# An antibody Fv against a HicA family toxin

The target was a type II toxin-antitoxin system HicA family toxin.

Target sequence: MSTSEFIEEVKKLGYKVRWSHKNVSKRKTKIQLFPSGKKQPIAWVFTNEMNSMRSLGVDNDLFELLVTYSLTPINQRGVT

Starting Fv, numbered sequentially along each chain: VH: EVQLVESGGGLVQPGGSLRLSCAASGFTVSDYEMHWVRQAPGKGLEWVAGIEPSKGATYYADSVKGRFTISADTSKNTAYLQMNSLRAEDTAVYYCARYSSEIPDVIAYWGQGTLVTVSS VL: DIQMTQSPSSLSASVGDRVTITCRASQDITFRLAWYQQKPGKAPKLLISWADILDSGVPSRFSGSGSGTDFTLTISSLQPEDFATYYCQQFYSNVRTFGQGTKVEIK

Computed backbone of the complex, before any changes:
């Protein structure tokens, strides 16, 4: 699953996507996911790390996307 | 620091040819999708061409297809736009551009532009 | 090619005004839309990606919305530095296209 595919699928589920402004290095880029109308993230994932995700009681559809993306090898995520 | 420096602009007659260069620093050109975007004086932005990294697939706007060729030379860390059969409507500032490092598929880095004037 | 139509082509506004610019795609582009700001003599600057993701360092008075064919850029309280031309750009196709631009001027 590429980063572009991940962004599109989570937005289709109704989540807002934001990049963290901390750790601006490519190796520390963090994507935060917010339920619609909420100011607190329910999940986040690092685009440049394997197996690096967190979630706070997300539903199955979002959880599967987070797992699939976090297990995707970095060189197969298509982020340039 | 990511930098893009265009060169090769100038005055050329209709039907002529010109090659634009985009010298890149702070990254390797073959790692990122590179684009050319032009802007005629007093007009809006027009995307011209793109080259995909790794596979080198190229894409063109209909207005330049068959006349312009985008390429990249990794050994010189430079992207190129070969412009043939130039027309007066090709008169514009030509920007070189690169994808964001963080956000996929969006252009985030731009050069200063180089002016191409096509006039008799 | 996917055509992008912006509205309005130009507008006059005062500091503090709420400004809304729309962009319509000729086909469904999902969320694959970016907004750029350009000031005279300068290269464009990325403001918003993926319809509603604010780029780093862009003030929170800028926001984006929409999906499919209809998209909106909003400036909640116009500032002196926001007088510029704004462009939408689709990246659904490998053949990118820009809207014609919207010039925001001082009233």
């Amino acid at each position: 699953m590429s980063t572009s595919e991940f962004i599109e699928e989570v937005k289709k589920l109704g989540y807002k996507v934001r990049w963290s402004h901390k750790n601006v290095s490519k190796r520390k880029t963090k994507i935060q996911l917010f339920p619609s109308g909420k100011k607190q993230p329910i999940a986040w994932v690092f685009t440049n790390e394997m197996n690096s995700m967190r979630s706070l009681g997300v539903d199955n559809d979002l959880f599967e996307l987070l797992v699939t993306y976090s297990l995707t090898p970095i060189n197969q995520r298509g982020v340039t | 620091e990511v930098q893009l420096v265009e060169s090769g602009g100038g005055l050329v007659q209709p039907g002529g040819s010109l090659r634009l260069s985009c010298a890149a620093s702070g990254f390797t050109v073959s790692d990122y999708e590179m684009h050319w975007v032009r802007q005629a004086p007093g007009k809006g932005l027009e995307w011209v061409a793109g080259i995909e990294p790794s596979k080198g697939a190229t894409y063109y706007a209909d207005s330049v297809k068959g006349r312009f060729t985008i390429s990249a030379d990794t050994s010189k860390n430079t992207a190129y736009l070969q412009m043939n059969s130039l027309r007066a409507e090709d008169t514009a500032v030509y920007y070189c551009a690169r994808y964001s490092s963080e956000i996929p598929d969006v252009i985030a880095y731009w050069g200063q532009g180089t002016l191409v004037t096509v006039s008799s | 090619d996917i055509q992008m139509t912006q509205s309005p082509s130009s507008l006059s506004a005062s500091v503090g005004d709420r400004v809304t610019i729309t962009c319509r795609a000729s086909q469904d582009i999902t969320f694959r839309l970016a907004w750029y700001q350009q000031k005279p003599g300068k290269a464009p600057k990325l403001l918003i990606s993926w319809a509603d993701i604010l780029d780093s360092g862009v003030p929170s008075r800028f926001s984006g919305s929409g999906s499919g064919t209809d998209f909106t850029l909003t400036i909640s309280s116009l500032q002196p530095e926001d007088f510029a031309t704004y462009y939408c750009q689709q990246f659904y196709s490998n053949v990118r296209t820009f809207g014609q631009g919207t010039k925001v001027e001082i009233k």

All structures and binding outcomes were computed with a model, not measured.

## The light-chain contacts

Step 1 combined H:Glu33Arg in CDR-H1 with L:Asp52Gly in CDR-L2 (H: and L: mark heavy- and light-chain residues; target residues have no prefix). There was reason to expect much weaker binding than with the starting design, which remained the parent, the best design so far. H:Glu33 had no stable contact, whereas L:Asp52 formed a salt bridge with Lys11. The variant could not be placed reliably. Losing that bridge was a plausible cause, but neither replacement was tested alone.

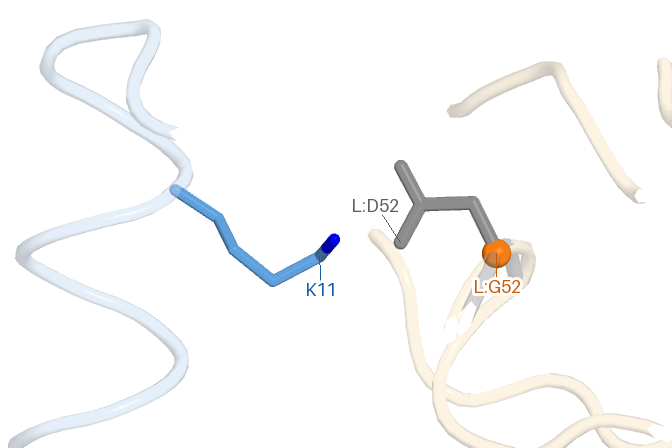
L:Asp52Gly overlaid on the parent's pose near Lys11, with the old side chain gray, the new residue orange and the target blue. Each close-up shows one of several predicted models, with close polar atoms joined by dashes; the text goes by what most predictions agree on, which may be fewer bonds.

Step 2 paired L:Arg32Gln in CDR-L1 with L:Ile53Phe in CDR-L2. According to the model, this likely diminished binding greatly. L:Arg32 had formed a salt bridge with Glu8, and L:Ile53 had rested against Val17 and Trp19. No dependable complex emerged, so lost charge and added bulk both remained possible explanations.

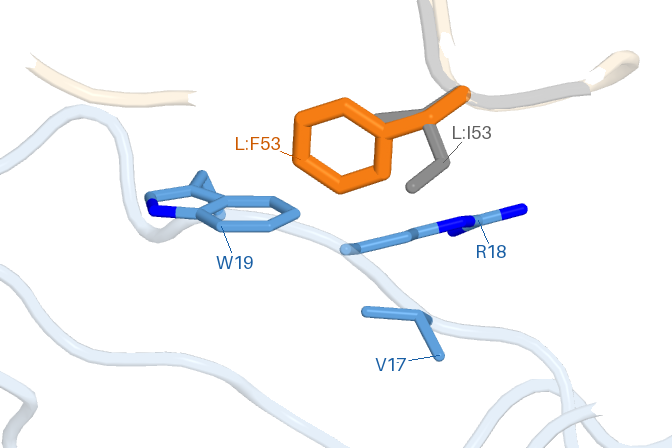
L:Ile53Phe overlaid on the parent's pose beside Val17, Arg18 and Trp19.

## The heavy-chain rim

Step 3 made H:Ser101Arg and H:Glu102Gln in CDR-H3. This form was predicted to perform on a par with the parent, and was not kept. H:Ser101 had grazed Val79 and Thr80, and arginine merely brushed Lys26 and Thr80. Glutamine preserved the backbone hydrogen bond to Trp19 and added packing against Trp19, Val24 and Thr29, without evident net benefit.

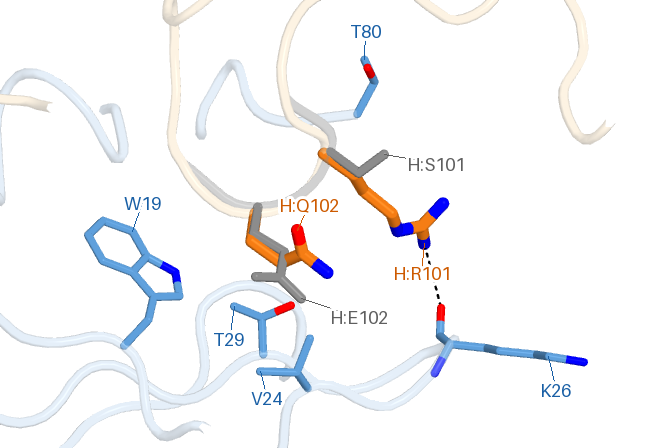
H:Ser101Arg and H:Glu102Gln with Trp19, Val24, Lys26, Thr29 and Thr80.

Step 4, H:Tyr32Met in CDR-H1, was expected to make binding neither stronger nor weaker, and the parent stayed. Tyrosine had leaned on Thr80, the target's last residue, while methionine found no lasting partner. That terminal contact therefore seemed to contribute little.

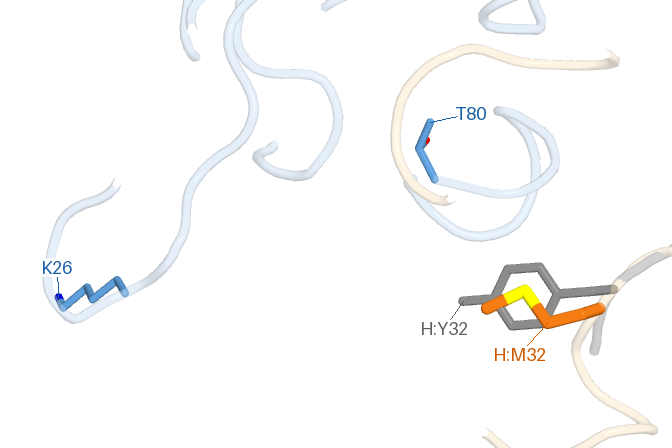
H:Tyr32Met near Lys26 and Thr80.

## The target helix

Step 5 joined H:Pro104Asp in CDR-H3 to L:Trp50Tyr in CDR-L2. The model suggested sharply diminished binding, and the pair was dropped. Proline had packed against Thr3, Ser4, Ile7 and Trp19. Tryptophan had covered Ser4, Ile7 and Glu8 and made a backbone hydrogen bond to Lys11. The variant's placement was uncertain, but a charge beside nonpolar Ile7 and a smaller aromatic ring could each have spoiled this packing.

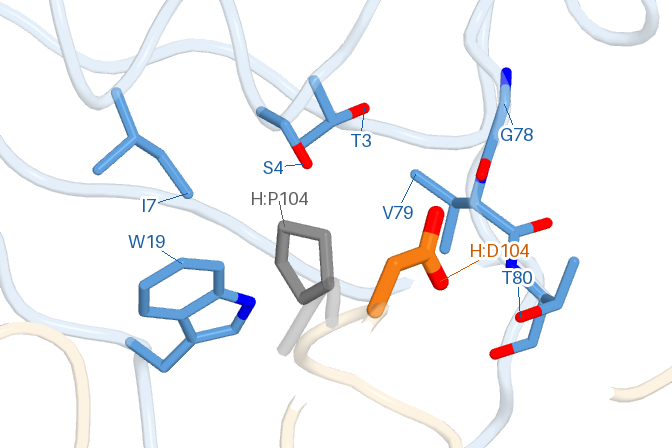
H:Pro104Asp overlaid on the parent's pose among Thr3, Ser4, Ile7 and Trp19.

Step 6 introduced L:Phe31Gln in CDR-L1 with L:Trp50Ser. This form was predicted to perform far worse than the parent. L:Phe31 had lain against Lys11 and Lys12, whose long hydrocarbon stems can support an aromatic ring. With polar groups replacing both aromatics, the model found no convincing arrangement, perhaps because too little surface remained to cover the helix.

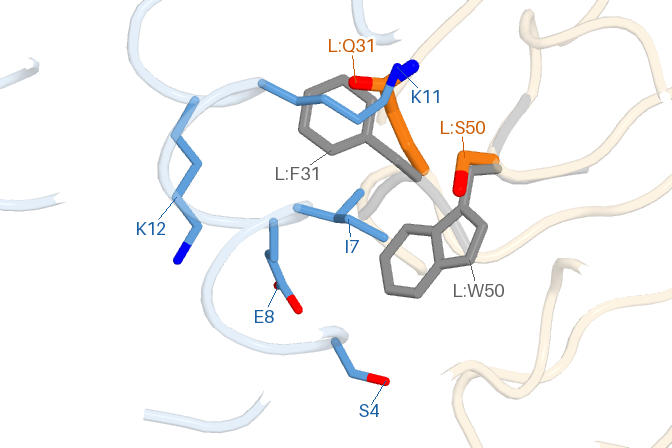
L:Phe31Gln and L:Trp50Ser overlaid on the parent's pose along Ser4, Ile7, Glu8, Lys11 and Lys12.

Step 7 tested H:Asp105Phe alone in CDR-H3. There was reason to expect much weaker binding. Aspartate had hydrogen-bonded to Ser4, which a phenyl ring cannot do in the same way, and the variant had no reliable pose. This single replacement suggested that a small polar side chain suited the start of the helix.

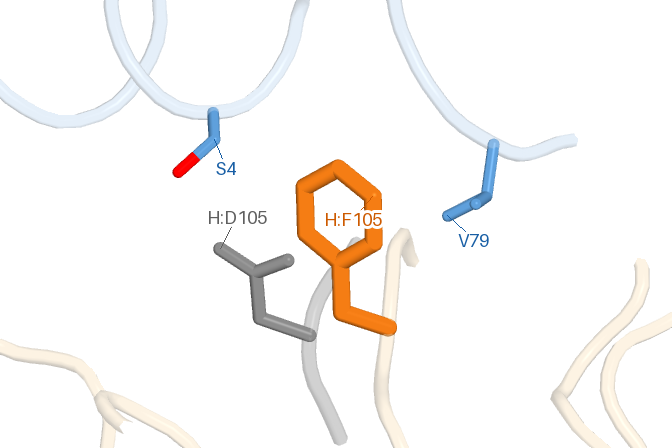
H:Asp105Phe with Ser4 and Val79.

## Trp19 and the surrounding surface

Step 8 combined H:Glu33Leu with H:Ile103Pro in CDR-H3. From what the model said, the pair likely enhanced binding, and it became the parent. Neither residue at H:33 touched the target steadily, and proline met Trp19 as isoleucine had. Elsewhere, H:Glu102 gained a hydrogen bond to Thr29, while L:Trp50 lost its packing against Glu8. Proline may have stiffened the loop favorably, but the two replacements' effects could not be separated.

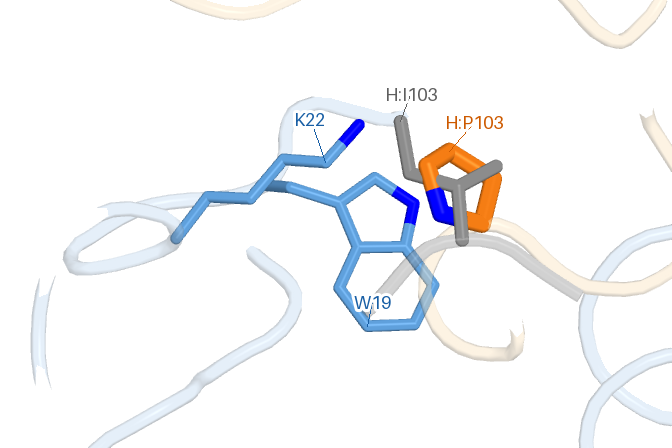
H:Ile103Pro beside Trp19 and Lys22.

Step 9 made H:Ser54His in CDR-H2. In the prediction this form performed about as well as the parent, which was retained. Neither serine nor histidine engaged the target consistently, so the position probably lay outside the working interface.

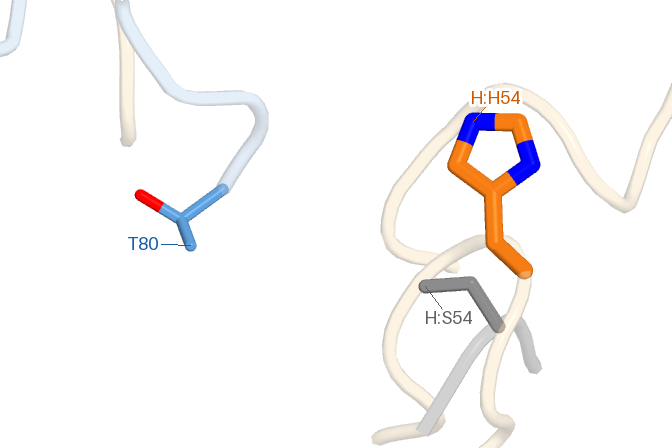
H:Ser54His shown with Thr80.

Step 10 tried H:Glu102Tyr. Binding was expected to be essentially unchanged, and glutamate stayed. It had packed against Trp19 and Thr29 and hydrogen-bonded to Thr29 and Thr47. Tyrosine lost those bonds but kept the packing and reached His21, while L:Trp50 regained Glu8. Added packing may have offset the lost polar contacts.

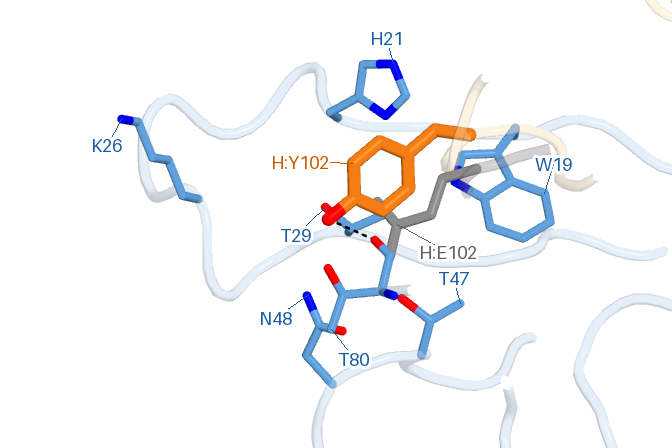
H:Glu102Tyr among Trp19, His21, Thr29 and Thr47.

Step 11 paired H:Ser101Ile with L:Trp50Asn. The model indicated that this likely diminished binding severely. H:Ser101 had only skimmed Trp19, whereas L:Trp50 had covered Ser4 and Ile7 and made its backbone hydrogen bond to Lys11. No trustworthy pose resulted. Losing the broad indole ring was again the natural suspect, although it was never tested by itself.

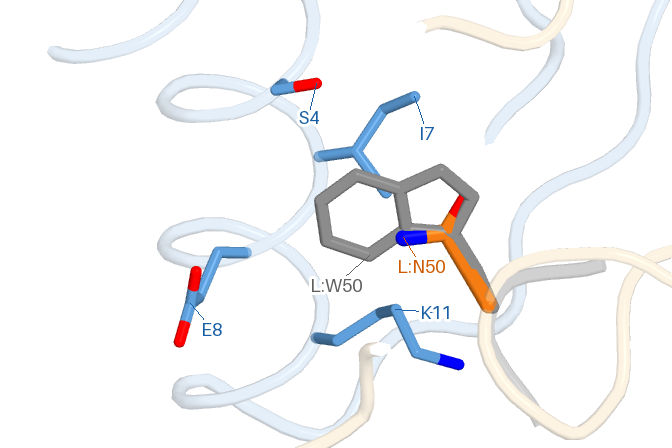
L:Trp50Asn facing Ser4, Ile7, Glu8 and Lys11.

Step 12 made H:Tyr99Leu and H:Glu102Ser, both in CDR-H3. This form was predicted to outperform the parent and took its place. Leucine gave up tyrosine's packing on Thr80 and its hydrogen bond to that residue's backbone. Serine stayed against Trp19 but released Thr29 and Thr47. Meanwhile, H:Leu33 and H:Glu52 settled against Val79, and L:Trp50 against Glu8. The smaller side chains may have allowed a better overall fit, though neither could be credited alone.

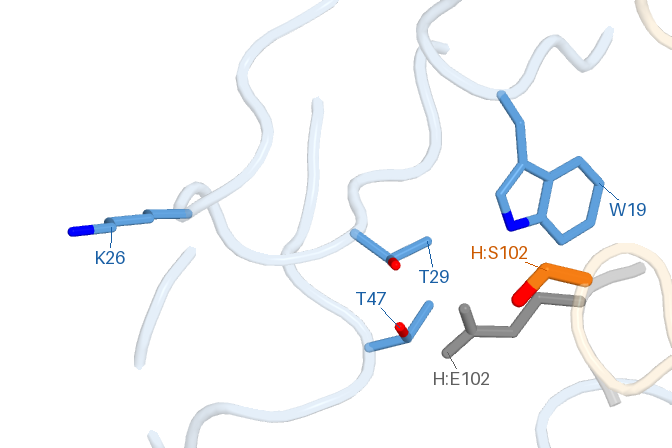
H:Glu102Ser with Trp19, Lys26, Thr29 and Thr47.

Step 13 combined H:Tyr32Arg with L:Phe31Asn. There were grounds to expect far weaker binding. H:Tyr32 had scarcely reached Thr80, while L:Phe31 still lay along Lys11 and Lys12. The variant could not be positioned with confidence. Since H:32 had tolerated methionine, losing the phenylalanine seemed the likelier cause, but arginine's charge might also have hurt.

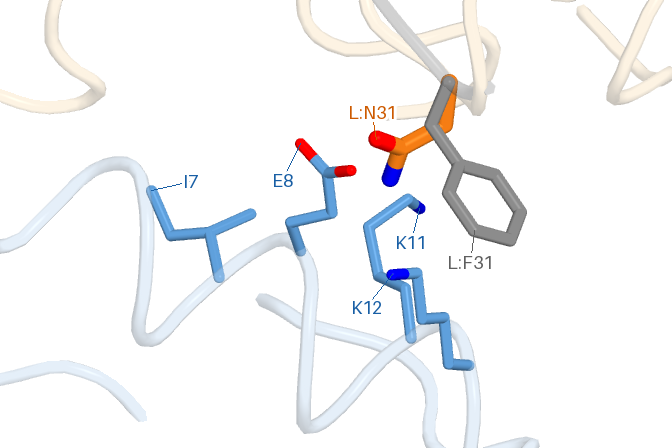
L:Phe31Asn overlaid on the parent's pose near Ile7, Glu8, Lys11 and Lys12.

Step 14 introduced H:Pro103Arg. By the model's account it likely diminished binding, so proline remained. Arginine still touched Trp19, but neighboring H:Ser102 no longer did. This suggested that proline's constrained backbone helped to position its neighbor.

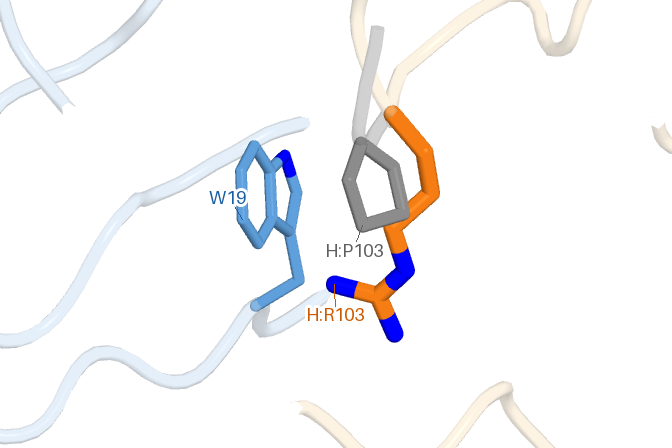
H:Pro103Arg against Trp19.

## The target strand and adjoining loop

Step 15 made L:Ile53Asp in CDR-L2. This form was predicted to perform better than the parent and was carried forward. Isoleucine had by now contacted only Val17. Aspartate instead lay against Arg18 and formed salt bridges with Arg18 and Lys22, apparently suiting this basic patch. Across the interface, H:Ser100 gained a hydrogen bond to Asn23, and H:Ser102 bonded to the Asn23 backbone through both its own backbone and its side chain.

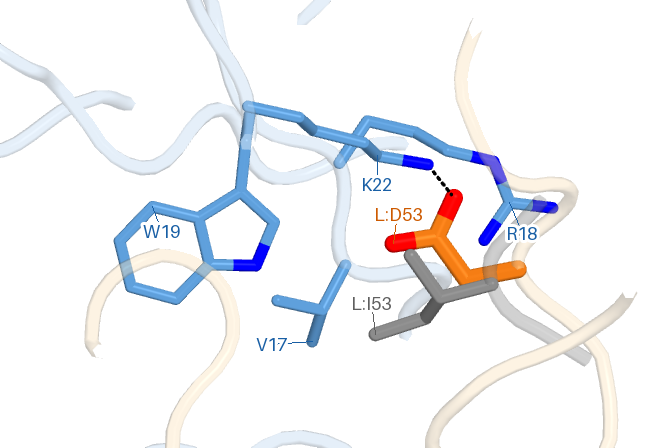
L:Ile53Asp among Val17, Arg18, Trp19 and Lys22.

Step 16 restored two starting residues through H:Ser102Glu and H:Pro103Ile. There was reason to expect much weaker binding, and the parent stood. Glutamate touched Thr29 in place of serine's contacts with Trp19 and Asn23, and isoleucine kept Trp19 but lost Lys22. H:Ser100 and H:Ala108 also parted from Asn23, and L:Asp52 lost a salt bridge with Lys16. Serine and proline together appeared to support a loop shape on which other contacts depended.

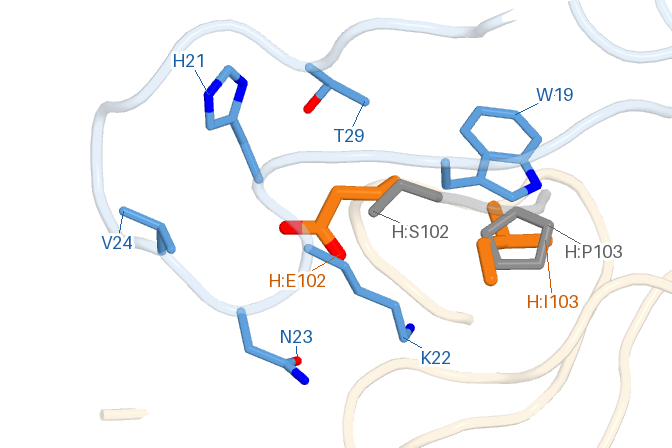
H:Ser102Glu and H:Pro103Ile with Trp19, Lys22, Asn23 and Thr29.

## The whole interface

The best design came from step 15 and carried H:Glu33Leu, H:Tyr99Leu, H:Glu102Ser, H:Ile103Pro and L:Ile53Asp. It was predicted to bind far better than the start, with a confidently modelled interface.

Final sequence: VH: EVQLVESGGGLVQPGGSLRLSCAASGFTVSDYLMHWVRQAPGKGLEWVAGIEPSKGATYYADSVKGRFTISADTSKNTAYLQMNSLRAEDTAVYYCARLSSSPPDVIAYWGQGTLVTVSS VL: DIQMTQSPSSLSASVGDRVTITCRASQDITFRLAWYQQKPGKAPKLLISWADDLDSGVPSRFSGSGSGTDFTLTISSLQPEDFATYYCQQFYSNVRTFGQGTKVEIK

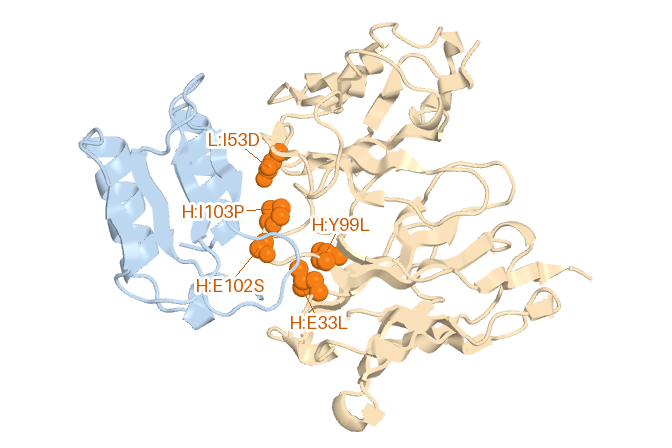
The final complex, with the target pale blue, the binder pale orange and side chains differing from the start as orange spheres.

Along the target helix, the predictions favored aromatic cover from L:Phe31 and L:Trp50, compact packing from H:Pro104, and polar partners for Ser4 and Glu8 in H:Asp105 and L:Arg32. Of these, only H:Asp105 was tested alone.

Opposite Lys11, Lys16, Arg18 and Lys22, they favored acidic side chains at L:52 and L:53. Beside Trp19 and the loop holding Asn23, they favored small, hydrogen-bonding H:Ser102 next to rigid H:Pro103. The leucines at H:33 and H:99 arrived only in paired replacements, so their own value remained uncertain.

The predictions argued against shrinking the helix-facing aromatics, removing the salt-bridging charges, placing a bulky nonpolar group at H:105, or giving up either CDR-H3 proline.